The target is a transcription regulator from Halobacteria, or possibly one domain of it, and the binder is a nanobody of 126 residues.

Target sequence: MSTFEHKTDAEILETLLEHAPVHVTDLAMATDTHAITVDQTCSRLYQQGLIYPLGRGCYKVTDAGRRLVETECDL

Starting nanobody: QVQLVESGGGLVQAGGSLRLSCAASGNILSKGLMGWYRQTPGSQRELVATIFVDNGKFAGNTNYVDSVKGRFTISGDNAKNTVYLQMSSLKPEDTAVYYCNLLQYSRKSRSLYDYWGQGTQVTVSS

The predicted pose of the binder on its target:
Amino acid sequence: MSTFEHKTDAEILETLLEHAPVHVTDLAMATDTHAITVDQTCSRLYQQGLIYPLGRGCYKVTDAGRRLVETECDL
Amino acid sequence: QVQLVESGGGLVQAGGSLRLSCAASGNILSKGLMGWYRQTPGSQRELVATIFVDNGKFAGNTNYVDSVKGRFTISGDNAKNTVYLQMSSLKPEDTAVYYCNLLQYSRKSRSLYDYWGQGTQVTVSS
């Protein structure tokens, strides 16, 4: 019963890692999340140093963001 | 479930040094990013320095905001689950409340868990 959590910061960060650069509207569609919530989430991830803006509503994942979510599956 | 306790803040003259400590307790996951943010009144919190937590231990991967590079050093003590911020060559513009932060990632729950300390004041007088 955790469906709301996978539409959170982690899901958006994971989606960006797989598909960046991605526009906020495409993120909203991909995560079934309201655009306002996506914008707020992206602002938070940017302040944490996990993503950076490329302009025109697009984002890309930093090395820190990649390392945080990518390495758990390195076997 | 994680508690963060900062210490080491205070008043110091420009050019001086301080060492901040942040002790973490509770459920520490295998993956995370731990570090320091600072905030002045009327502004958003600014990332200062971070260090990775990998396999439950502090890794050597660090990141700094440009304004503190060469002056601040972040490090960790795995035995104490404590991160340190060594601040040197302090300037009046470093005056802020410094907050410890831990961001933990769980792939199984597909969640980020965000924890904050209560903050410690650093004041640098001219």

The site spans the target's N-terminal strand (S2 to H6), the helix after it (K7 to E14), a patch around Q47 and Q48, and the C-terminal helix carrying A64, R67, L68 and V69. Numbering runs sequentially along each chain, without an antibody scheme. All structures and outcomes here are computed, with no experiment behind them. Each mutant is compared with the parent sequence, the best design so far.

We begin with F to I at position 52 in CDR2, plus L to F at position 103 and Y to L at position 105 in CDR3. All three original residues touch target L68. F52 also meets target A64 and R67, while Y105 touches V69 and hydrogen-bonds to E14. My read of the prediction is a large loss in affinity. The model cannot place the mutant reliably, and the blame cannot be divided among the mutations.

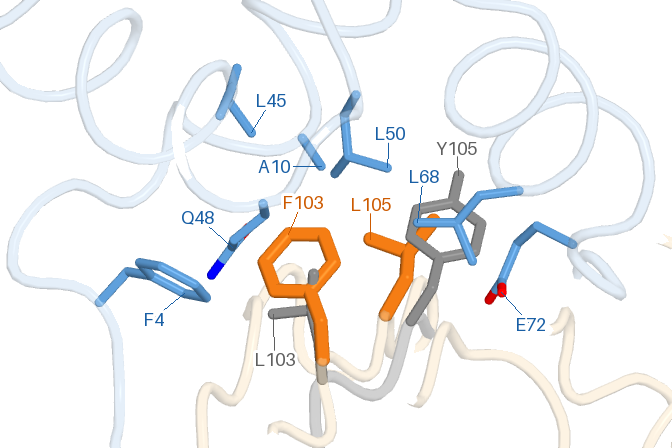
Y to L at position 105 and L to F at position 103 near target L68, with old side chains gray, new ones orange and target residues blue. These views use one predicted model apiece and draw its polar contacts as dashes; the discussion ignores those that don't recur across predictions.

Next is Y to M at position 105 alone, replacing the ring that lies against target L68 and V69 and the hydroxyl that reaches E14. Predicted affinity falls sharply, with no dependable binding geometry. Methionine is hydrophobic but has neither ring nor hydroxyl, so tyrosine may be valuable for serving both kinds of neighbor.

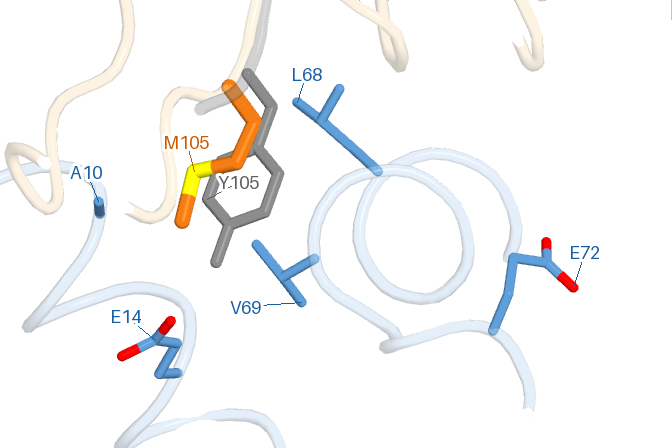
Y to M at position 105, with target E14, L68 and V69.

F to E at position 52 puts a charge where phenylalanine rests on target A64, R67 and L68. Carrying it, the binder forms a stronger modelled interaction. Glutamate keeps the A64 contact and makes a salt bridge with R67, which probably suits the arginine better than a ring does. In CDR3, the S109 backbone gains a hydrogen bond to target K7. This mutant becomes the parent sequence.

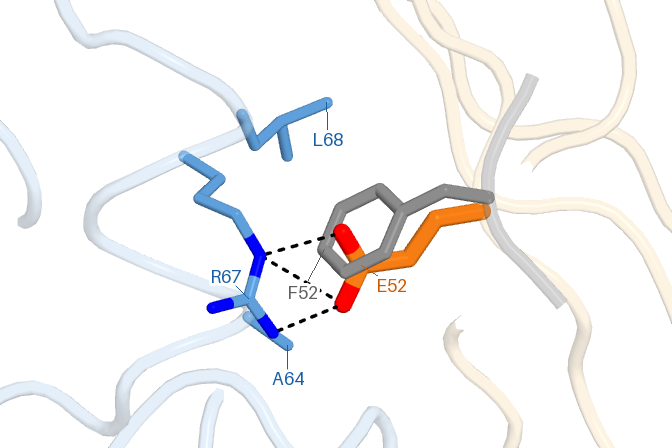
F to E at position 52, with target A64, R67 and L68.

D to E at position 114 lengthens a CDR3 residue that touches target H6 and pairs backbone to backbone with target F4. The mutant is predicted to bind more tightly. The pairing survives, and the extra methylene apparently lets the carboxylate reach target H6 and Q48 for hydrogen bonds. This mutation is carried forward too.

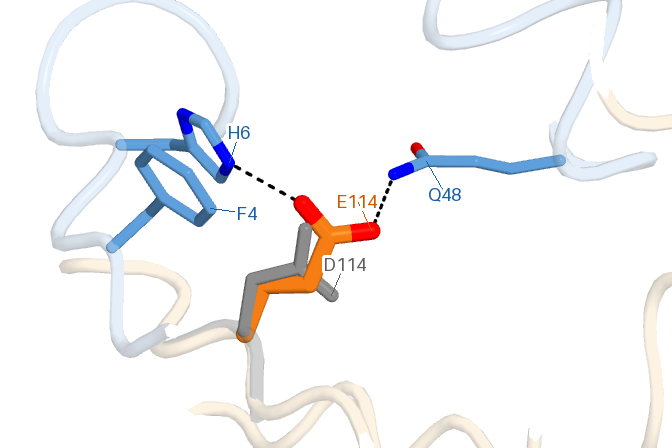
D to E at position 114, with target F4, H6 and Q48.

Now take K to R at position 31, E to V at position 52 and E to D at position 114. K31, in CDR1, touches target L68, while the glutamates bond to target R67, H6 and Q48. The change hurts predicted binding badly. R31 finds the backbone of target E70, but V52 cannot form a salt bridge and D114 drops the side-chain hydrogen bonds. Losing both glutamates is a plausible cause, though no mutation is isolated here.

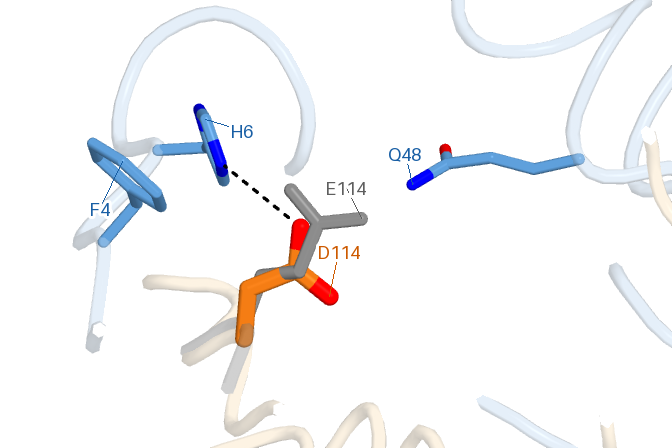
E to D at position 114, with target F4, H6 and Q48.

S to W at position 111 replaces a small CDR3 residue that hydrogen-bonds to target E5. I read the model as showing a large loss in affinity. Tryptophan lies against target E5 and K7 without that bond, and binder S109 and Y113 lose their bonds to K7 and E5. The bulky ring may be displacing the loop.

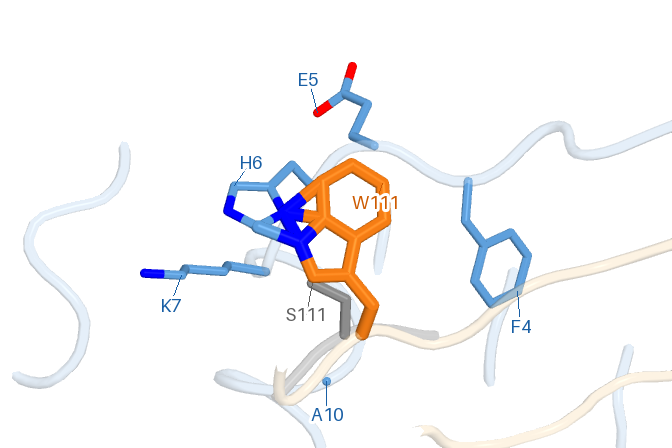
S to W at position 111, with target E5, H6 and K7.

S to V at position 111 also removes the hydroxyl that bonds to target E5. Computed affinity stays about level, and the serine stays. Valine touches target E5 and K7, and the same neighboring bonds disappear as with tryptophan. Those losses alone therefore cannot explain the tryptophan result, and size seems the better clue.

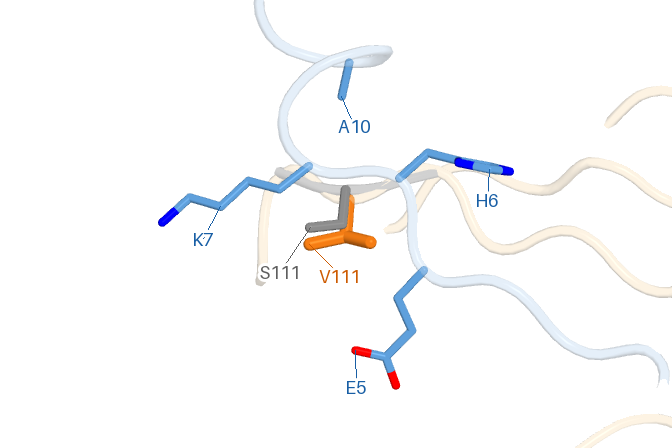
S to V at position 111, with target E5, K7 and A10.

L to M at position 112 alters a CDR3 residue that nestles among target D9, A10 and L68 while its backbone pairs with H6. The modelled interaction roughly matches that of the parent sequence, which remains unchanged. Methionine keeps these contacts and reaches target L13 too, suggesting the pocket accepts a flexible hydrophobic chain of similar size.

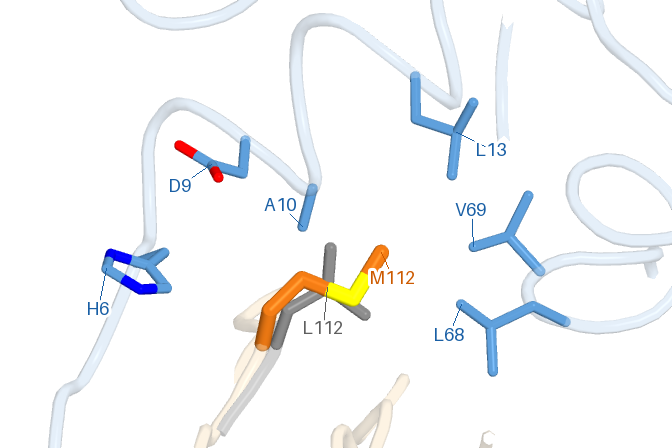
L to M at position 112, with target A10, L13 and L68.

S to R at position 111 trades serine's hydrogen bond with target E5 for a long, positive side chain. This mutant is expected to bind less tightly. Arginine does form a salt bridge with E5, but binder S109 and Y113 again lose their bonds. The charge pairing probably fails to pay for fitting in so large a residue.

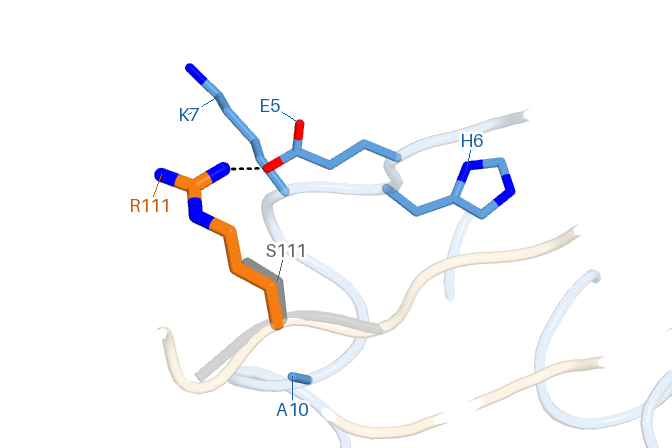
S to R at position 111, with target E5 and K7.

E to N at position 114 shortens and neutralizes the residue bonded to target F4, H6 and Q48. In the model, this hurts binding. Asparagine only grazes the target, and the backbone pairing of binder W116 with target S2 vanishes as well. Glutamate's reach and charge may help hold the two strands together.

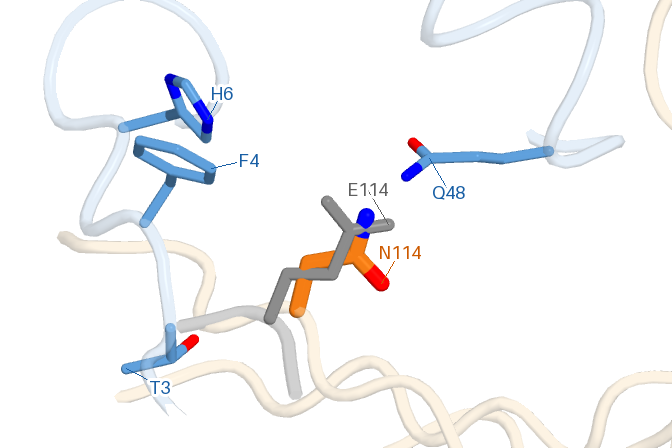
E to N at position 114, with target F4, H6 and Q48.

L to I at position 112 moves the branch point of the side chain contacting target D9, A10 and L68. My reading is that predicted affinity shows no real difference, so leucine remains. Isoleucine loses L68 but keeps D9, A10 and the backbone bond to target H6, which appears to be enough.

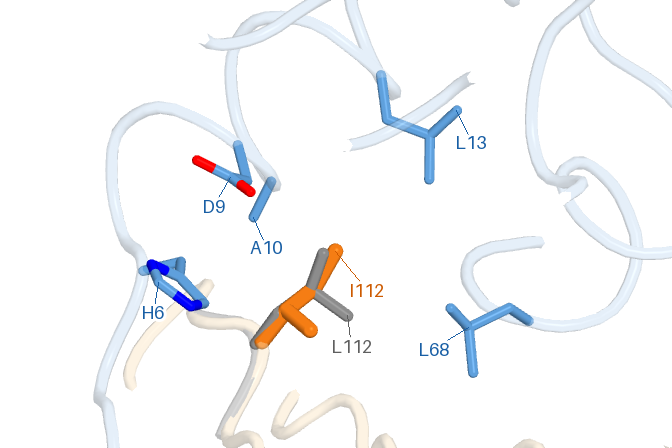
L to I at position 112, with target D9, A10 and L68.

L to W at position 112 puts a double ring in leucine's place among target D9, A10 and L68. Predicted affinity drops steeply, and no trustworthy complex emerges. A pocket that accommodates leucine, methionine and isoleucine is probably too small for tryptophan.

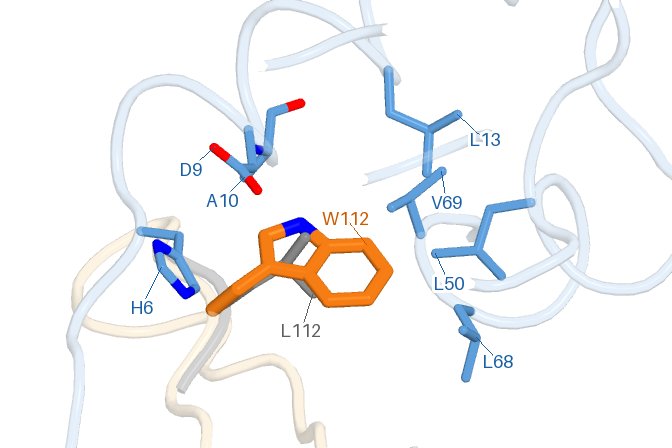
L to W at position 112, with target A10, L13 and L68.

S to G at position 111 removes the side chain that bonds to target E5. With glycine, the computed interaction is weaker. The residue merely brushes target H6 and A10, and binder E114 loses its backbone bond to target F4. Glycine may leave the loop too flexible, so this position seems to prefer a small side chain to none.

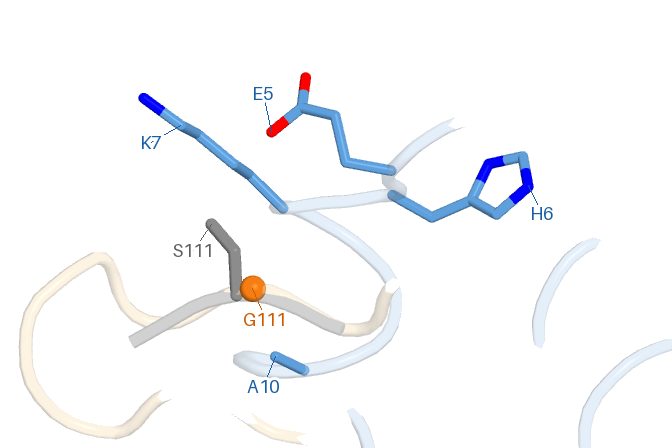
S to G at position 111, with target E5, H6 and A10.

Y to H at position 115 swaps the CDR3 ring resting against target T3. The mutant is predicted to bind about as well as the parent sequence and is not adopted. Histidine keeps the contact and adds a hydrogen bond to T3, while binder R107 loses one to target T71. Either ring seems adequate here.

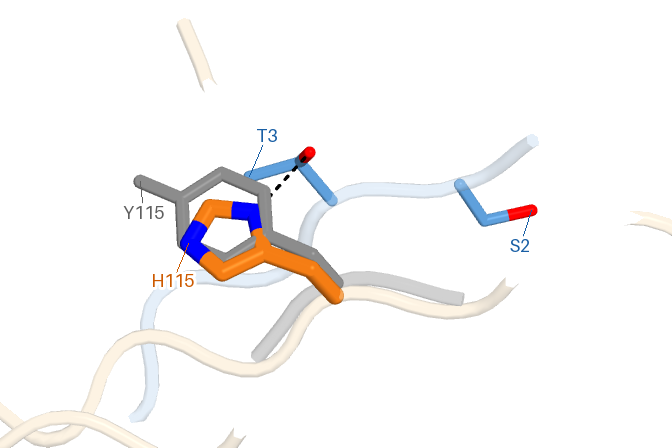
Y to H at position 115, with target S2 and T3.

Another mutant combines K to Y at position 31, R to Q at position 107 and S to T at position 109. K31 touches target L68, R107 bonds to target T71, and the S109 backbone bonds to target K7. The change is about neutral for predicted binding, and the parent sequence stands. Y31 spreads over target R67, L68 and T71, Q107 bonds to the target's V69 backbone, and T109 retains the K7 bond. These positions may be tolerant, or their effects may cancel.

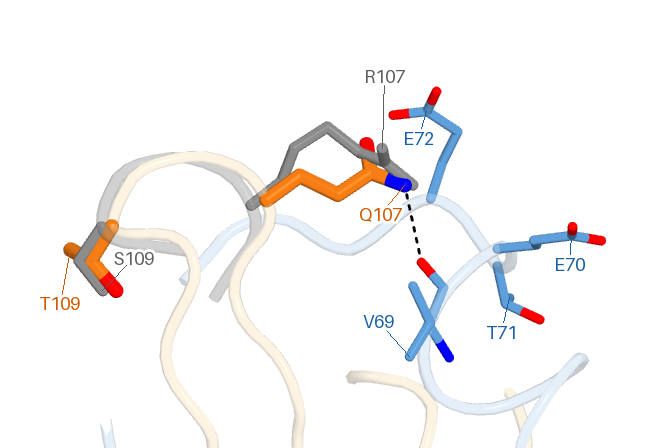
R to Q at position 107 and S to T at position 109, with target V69, E70 and T71.

E to H at position 114 replaces the glutamate linked to target F4, H6 and Q48 with a ring. My read here is a large predicted loss in affinity. Histidine still bonds to Q48, but its backbone pairs with target T3 instead of F4, and binder L112 leaves target L68. The strand appears to slip out of register.

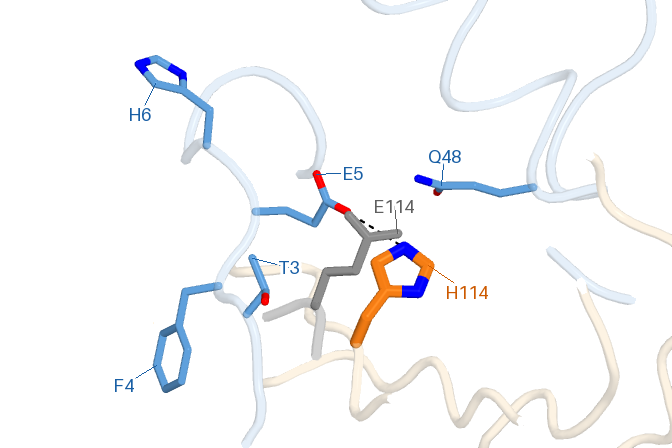
E to H at position 114, with target T3, F4 and Q48.

Then come V to I at position 53, D to L at position 54 and L to M at position 112. The two CDR2 residues have no lasting target contact in the parent sequence, while L112 sits among target D9, A10 and L68. Predicted affinity rises, and all three are kept. I53 stays clear of the target, L54 leans on target R67, M112 adds side-chain contact with target H6, and binder K31 gains bonds to the target's backbone at R67 and E70. Methionine alone was neutral, which hints at CDR2, but the credit belongs to the combination.

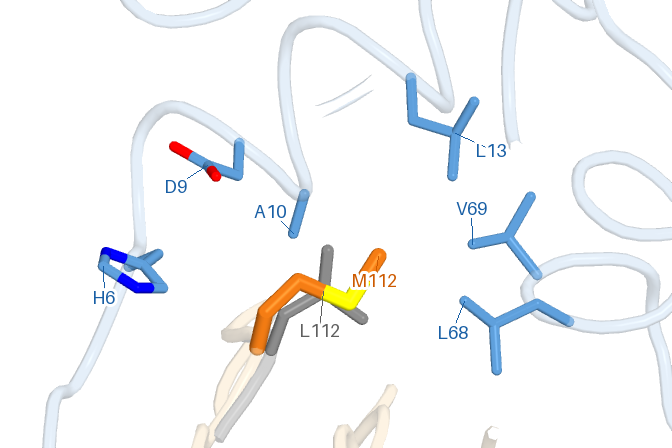
L to M at position 112, with target H6, A10 and L68.

That mutant is the best design overall, with a confidently modelled interface and predicted binding far better than at the start. It carries E52, I53, L54, M112 and E114.

Final nanobody: QVQLVESGGGLVQAGGSLRLSCAASGNILSKGLMGWYRQTPGSQRELVATIEILNGKFAGNTNYVDSVKGRFTISGDNAKNTVYLQMSSLKPEDTAVYYCNLLQYSRKSRSMYEYWGQGTQVTVSS

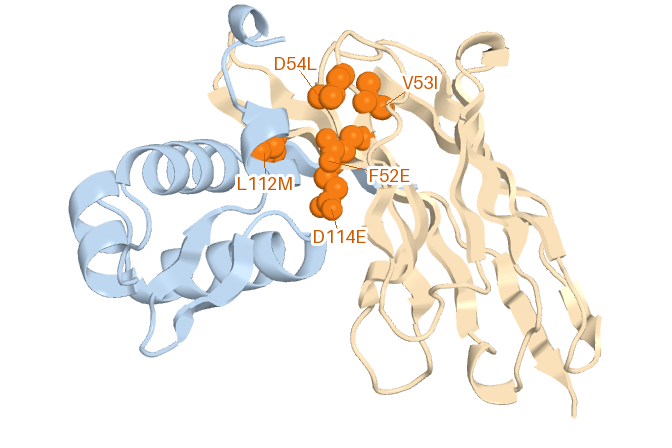
The final complex, with the target pale blue, the binder pale orange and side chains that differ from the start as orange spheres.

For this target, the predictions favor a binder that pairs with the N-terminal strand, using the backbones of binder residues 112, 114 and 116 against target H6, F4 and S2. They favor glutamate at binder position 114 to reach target H6 and Q48, tyrosine at 105 to span target E14, L68 and V69, and glutamate at 52 opposite target R67, possibly helped by leucine at 54. Binder position 112 suits a medium-sized hydrophobic side chain, and 111 a small one such as serine or valine. The models argue against tryptophan at either, arginine or glycine at 111, methionine at 105, and shorter side chains or histidine at 114.